Interviewer: What is the target, and where does the binder sit?

Designer: It is a Terrabacteria group protein containing the allosteric (dimerisation) domain of 2-isopropylmalate synthase, LeuA. A nanobody is modelled across its strands, reaching a neighbouring loop and helix. Every structure and outcome here is a computed prediction, unconfirmed by experiment.

Interviewer: The target sequence is: MSARLKLEDVHCTVDGLVTVARVRLSHRGRSASGTASARTTEGIWRHVVAEAALSAVREIIDGNLDVTLDAVAEVGSGRHPIIVVTMAMGRGRNEVFLSGTASLQGDRVAAVAKAVLHGLNRWVEPFLAIAASSSSVGPRPSGPLPRIRSN

The starting nanobody, numbered sequentially rather than by an antibody scheme, is: QVQLQESGGGLVQAGGSLRLSCAASGRTDSIFLMGWFRQAPGKEREFVATVIMSDGETVYADFVKGRFTLSRDNAKNMVYLQMNSLKPEDTAVYYCGAYLYNPGRTFDSAEPYWGQGTQVTVSS

Structure prediction before any mutation:
């Protein structure tokens, strides 16, 4: 019973000298967006899209996911190129390195966001399961049914 | 700077196996991804199998379909490609490739570095 984030929309545009990206995610009727921007340089759009995807993940899980982007690379050419994203996640006083990949066919901007989600899926599942089961009523005195509008 | 040296290519009959090796030397601490690519006559070089150095994850091209296995020697900067159930379509020059972090450009991956390649020929 996995609950996965759905990629709804990805946009990346150059606004003058700035590259801007927006990623929108959904899960069971909830939706959240993330944005990122950087000064335009050659190839920066991959980083900007990846950062926007991370921002969207943080918003939709309404939790504290300590993940930073490490590298984004387009690997291969010809028929089967891929996007590789590497990330570092804080776990207590340590770091865990993780990666995600996606096929670079068709929508290249979406491929970067998908690679981020691929790398994070198993790490965000606990947050998504908690959010989906929350109720809006406060805690009960004797511990009957769980209730929450959690973060 | 990274230098890559491949070995293990050769001629084999369809259905056979080969094991390719690649040794990396130089600035190997800067490698974030390393692996195998191939180029058949008249075609572009294509991704085959790689390992991501930070987490050890291996990534395979779809056409591999479980026939090839990439492995890494933890003590050395070595990667291997075990190629089984070889088909004539696998005939190509196989290149070891490495992608390095660019110290001055955190998110613009450096251009890949290539070995000289090793020929794999699969006869039917």

The first trial swaps D108→N in CDR3. What happens?

Designer: It is predicted to be beneficial and becomes the current lead. The aspartate only grazes target T41 through I44, and the asparagine only grazes target V72. Removing a negative charge near target E42 may help, but such faint contacts explain little.

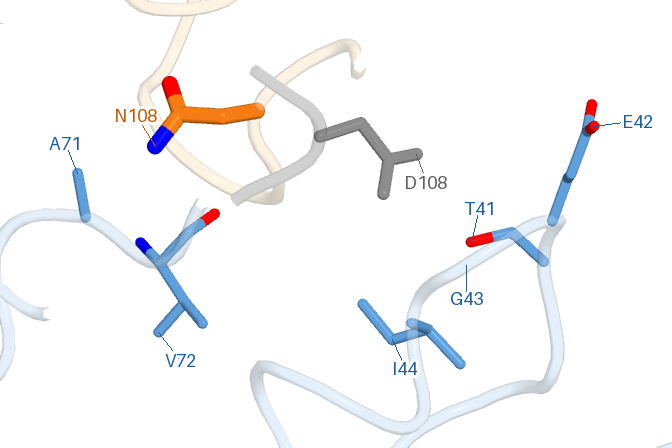
D108→N near target T41 to I44 and V72, with the old side chain gray, the new one orange and target residues blue. The close-ups each come from a single predicted structure, whose polar contacts are dashed; some don't hold up in repeat predictions, and the text doesn't count them.

Interviewer: What about adding E57→T, F107→Y and A110→I?

Designer: Together they are predicted to be beneficial, and all join the current lead. In CDR2, T57 hydrogen-bonds to target S99, which the glutamate hardly reached. In CDR3, Y107 keeps the contact with target I44 and adds H47, while I110 covers target A71 and A73, where alanine had no steady contact. Those small target residues plausibly leave room for a larger hydrophobic partner, though no single swap can take the credit.

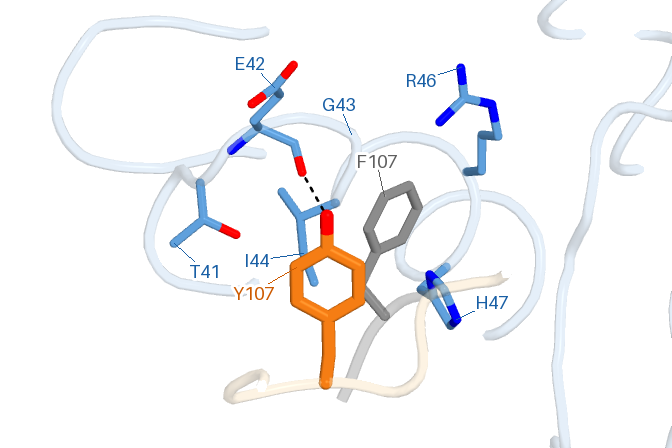
F107→Y beside target I44 and H47.

Interviewer: And I52→L, in CDR2?

Designer: That is predicted to be strongly deleterious. Isoleucine rests against target V84 and S99, whereas the leucine variant cannot be placed reliably. Their size is the same, so the position of the branch may matter.

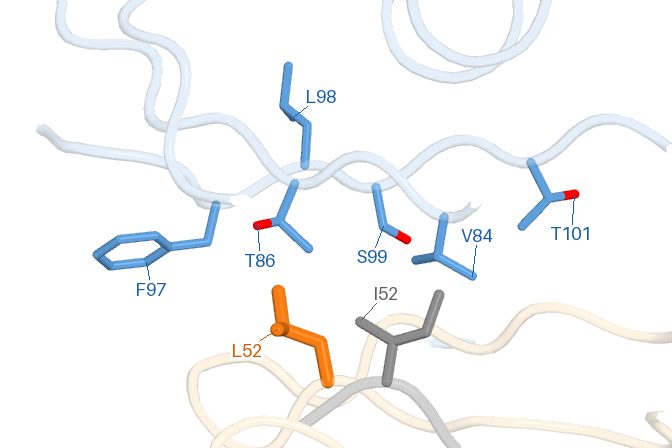
I52→L near target V84 and S99.

Interviewer: Suppose I52→L comes with V59→T and Y99→Q?

Designer: The combination is predicted to be strongly deleterious, with no trustworthy pose. In the current lead, V59 touches target I82, while Y99 lies against target V75 and hydrogen-bonds to the G76 backbone. Polar replacements may suit those greasy residues poorly, but the leucine alone could explain the loss.

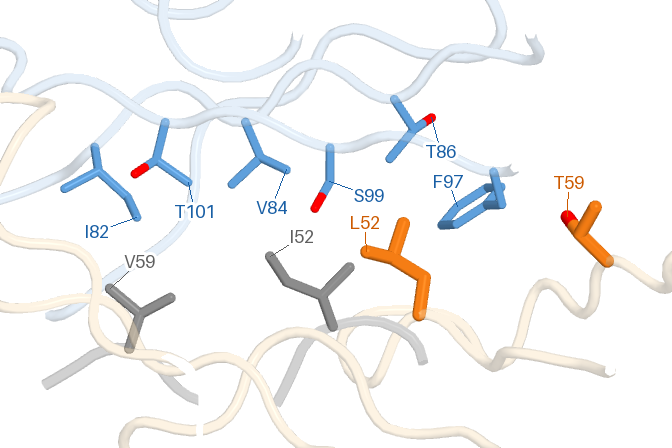
I52→L and V59→T near target I82, V84 and S99.

Interviewer: How do S54→R, D55→Y and N108→K fare?

Designer: They are predicted to be strongly deleterious. R54 still meets target F97. Y55 lies against target T86, F97 and L98 but gives up the aspartate's hydrogen bonds to S99. K108 loses the bonds that N108 now makes to target H47 and the D70 backbone. Added bulk seems a poor trade for these polar contacts.

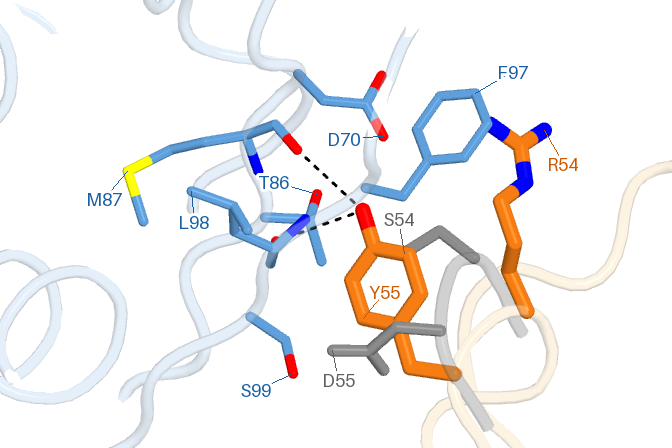
D55→Y and S54→R near target T86, F97, L98 and S99.

Interviewer: What does Y99→A do in CDR3?

Designer: This swap is predicted to be strongly deleterious. Alanine scarcely reaches target V75 and has no hydroxyl to offer the G76 backbone. The nanobody shifts, and its F32 leaves target A71 and A73, suggesting that the tyrosine helps set the whole pose.

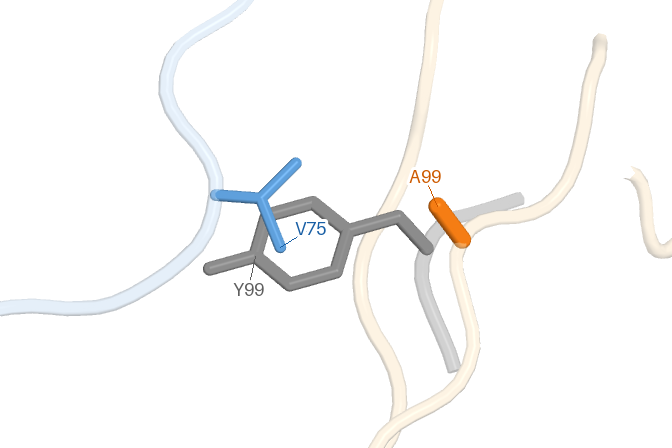
Y99→A near target V75, with the old binder laid onto the new pose.

Interviewer: And Y99→Q by itself?

Designer: Glutamine is also predicted to be strongly deleterious. Although it can form hydrogen bonds, it only brushes target A73, E74 and V75, and the pose moves again. The site seems to need tyrosine's broad ring and reach.

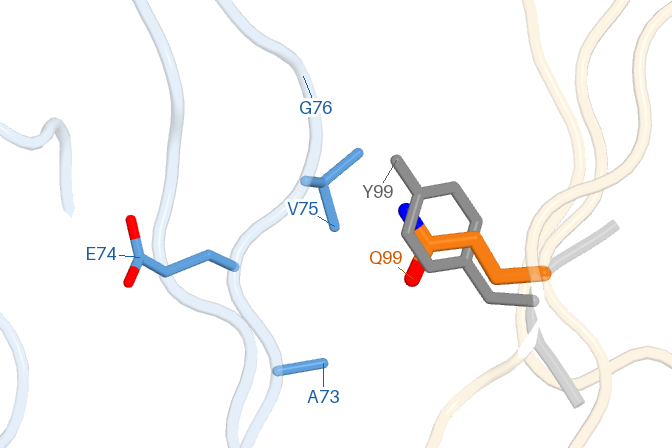
Y99→Q beside target A73 to G76.

Interviewer: In CDR1, what about F32→R?

Designer: It is predicted to be strongly deleterious. Phenylalanine covers target A71, A73, V84 and T86, a largely nonpolar patch across adjacent strands. Arginine instead forms a salt bridge with target D70, which apparently cannot repay leaving that patch.

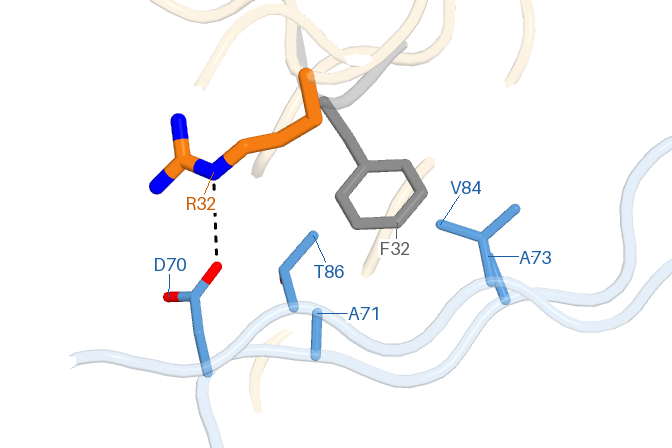
F32→R among target D70, A71, A73, V84 and T86.

Interviewer: What happens with the nearby M34→I?

Designer: The swap is predicted to be beneficial and enters the current lead. Neither side chain makes steady contact with the target. Elsewhere, binder Y107 gains contact with target E51, while binder E46 and N108 lose their links to target R79 and D70, respectively. Isoleucine may adjust how CDR1 is supported from within, but the contacts do not settle this.

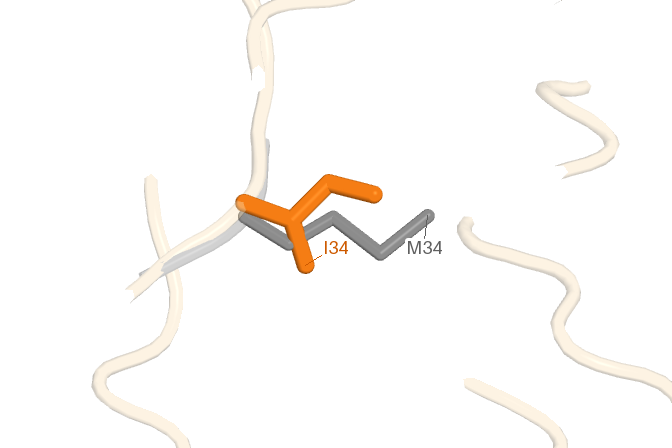
M34→I, with no target residue close enough to be drawn.

Interviewer: How about Y101→K, G104→Y and S109→L, all in CDR3?

Designer: That set is predicted to be deleterious. Y101 touches and hydrogen-bonds to target D70, and lysine substitutes a salt bridge. Binder positions 104 and 109 have no steady target contact before or after. However, binder Y107, N108 and I110 each lose a contact, so the loop may be disturbed.

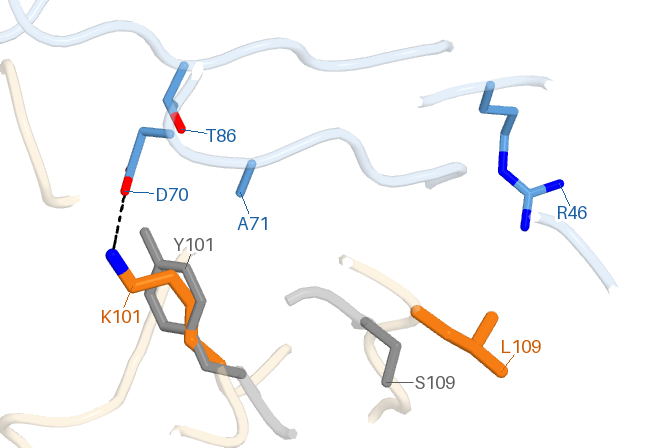
Y101→K and S109→L near target R46, D70 and A71.

Interviewer: And Y101→E with Y107→T and I110→R?

Designer: These are predicted to be strongly deleterious. E101 brings a negative charge close to the negative target D70. T107 merely skims target I44, where tyrosine spanned I44, H47 and E51, and R110 abandons target A71 and A73. The pose shifts, and any of the swaps could contribute.

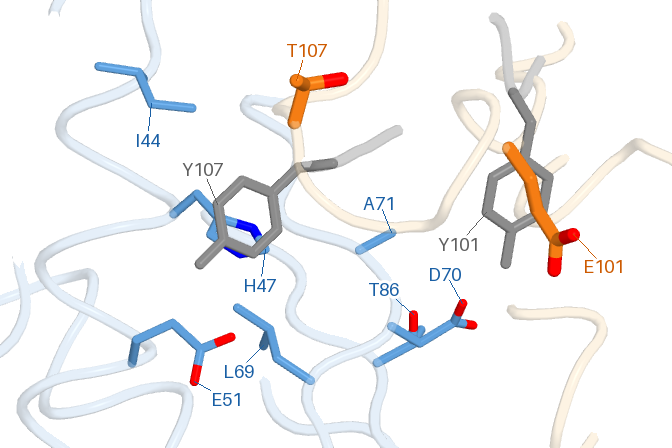
Y107→T and Y101→E near target I44, H47, E51 and D70.

Interviewer: What does Y101→K do alone?

Designer: It is predicted to be neutral, so the current lead keeps tyrosine. A salt bridge to target D70 seems a fair exchange for the ring contact and hydrogen bond. This points to G104→Y, S109→L or their combination with lysine as the earlier problem.

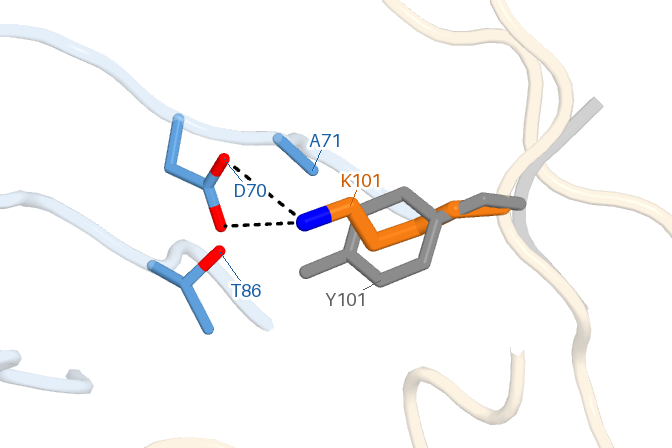
Y101→K beside target D70, A71 and T86.

Interviewer: What about F32→L?

Designer: Leucine is predicted to be neutral and is not carried forward. It holds target A71 and T86 but releases A73 and V84, while the binder's neighbouring L33 picks up V84. A sizeable hydrophobic side chain appears sufficient here without an aromatic ring.

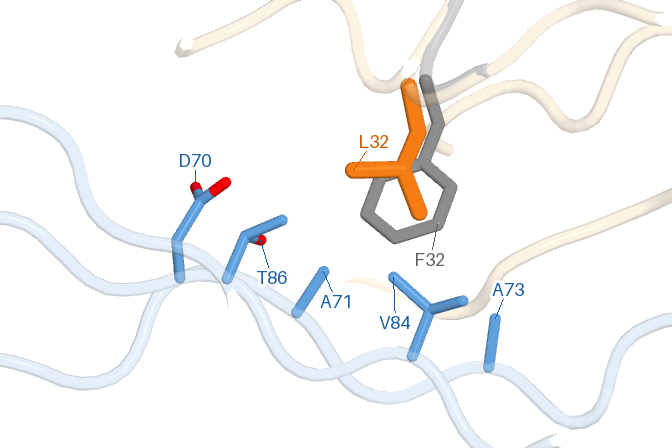
F32→L near target A71, A73, V84 and T86.

Interviewer: And F32→A?

Designer: That swap is predicted to be strongly deleterious, and no dependable pose emerges. A methyl group is probably too small to cover the target patch of A71, A73, V84 and T86.

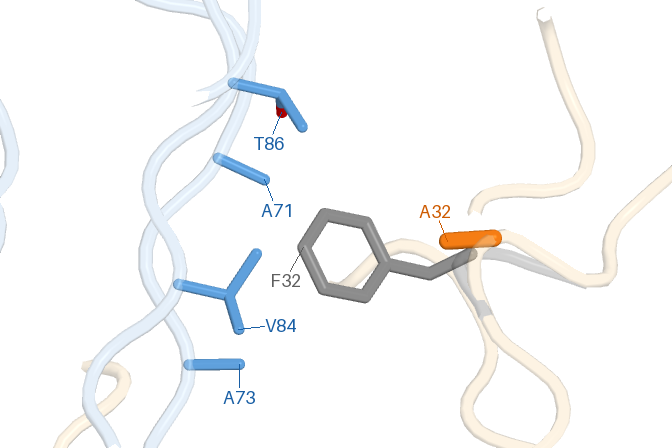
F32→A near target A71, A73, V84 and T86, with the variant laid onto the earlier design's pose.

Interviewer: How does a trial of F32→Y, I52→V and Y99→R turn out?

Designer: It is predicted to be strongly deleterious. The placement is too uncertain to read new contacts. The swaps add a hydroxyl at the nonpolar patch, shorten the side chain facing target V84 and replace the ring on target V75 with a charge. Their effects cannot be separated.

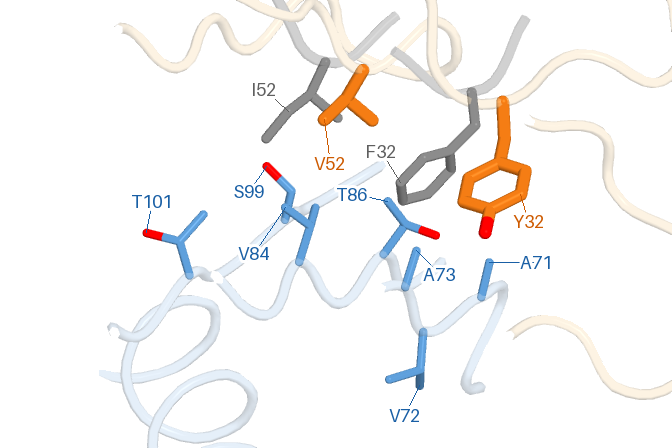
F32→Y and I52→V near target A71, A73, V84 and S99.

Interviewer: What of F32→V, I52→Q and Y99→M?

Designer: They too are predicted to be strongly deleterious. The nanobody moves: V32 meets target T86 and F97 through S99, Q52 leaves target V84 and hydrogen-bonds to H118, and M99 touches target V75 and V84 without bonding to G76. The new contacts apparently do not compensate for the old arrangement.

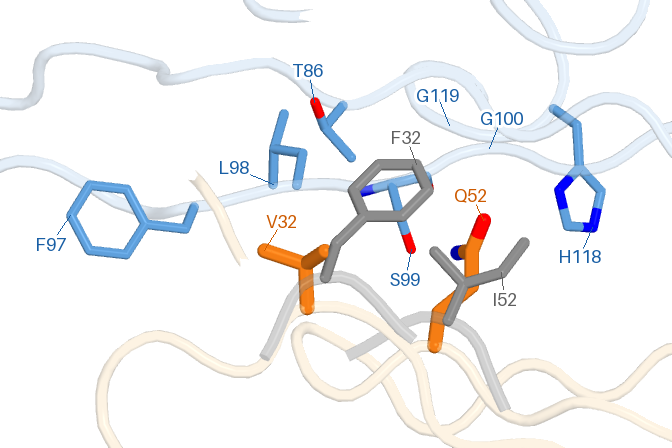
F32→V and I52→Q near target F97, S99 and H118, with the old binder laid onto the new pose.

Interviewer: Which design is best overall?

Designer: The one carrying M34→I, E57→T, F107→Y, D108→N and A110→I. Together they are predicted to be strongly beneficial relative to the start, with a confidently modelled interface.

Its sequence is: QVQLQESGGGLVQAGGSLRLSCAASGRTDSIFLIGWFRQAPGKEREFVATVIMSDGTTVYADFVKGRFTLSRDNAKNMVYLQMNSLKPEDTAVYYCGAYLYNPGRTYNSIEPYWGQGTQVTVSS

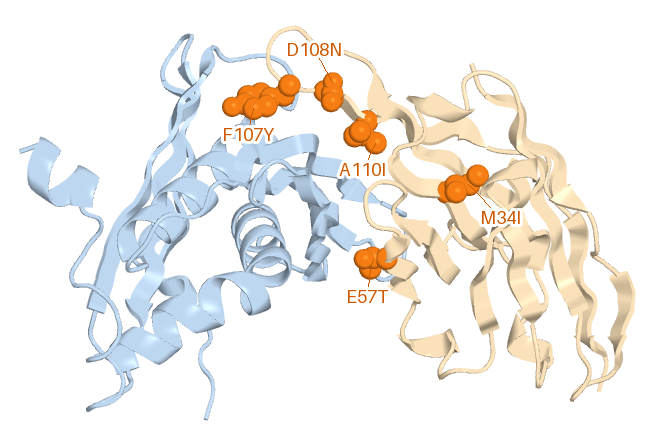
The final complex, with the target pale blue, the binder pale orange and side chains that differ from the start as orange spheres.

Interviewer: So what does this target want from a binder?

Designer: The predictions favor well-fitted hydrophobic cover for its strands: phenylalanine or leucine at binder position 32, isoleucine at 52 against target V84, and tyrosine at 99 against target V75 and the G76 backbone. Around that core, they favor hydrogen bonds from binder D55 and T57 to target S99, binder Y107 along the helix, and binder I110 over the target's alanines, though that evidence comes from grouped swaps. In the binder, asparagine is preferred at 108 and isoleucine at 34, while 101 accepts tyrosine or lysine opposite target D70.

They disfavor alanine or arginine at binder position 32, even the conservative leucine at 52, losing the tyrosine at 99, and probably a negative charge facing target D70. A new salt bridge does not appear worth uncovering the hydrophobic patch.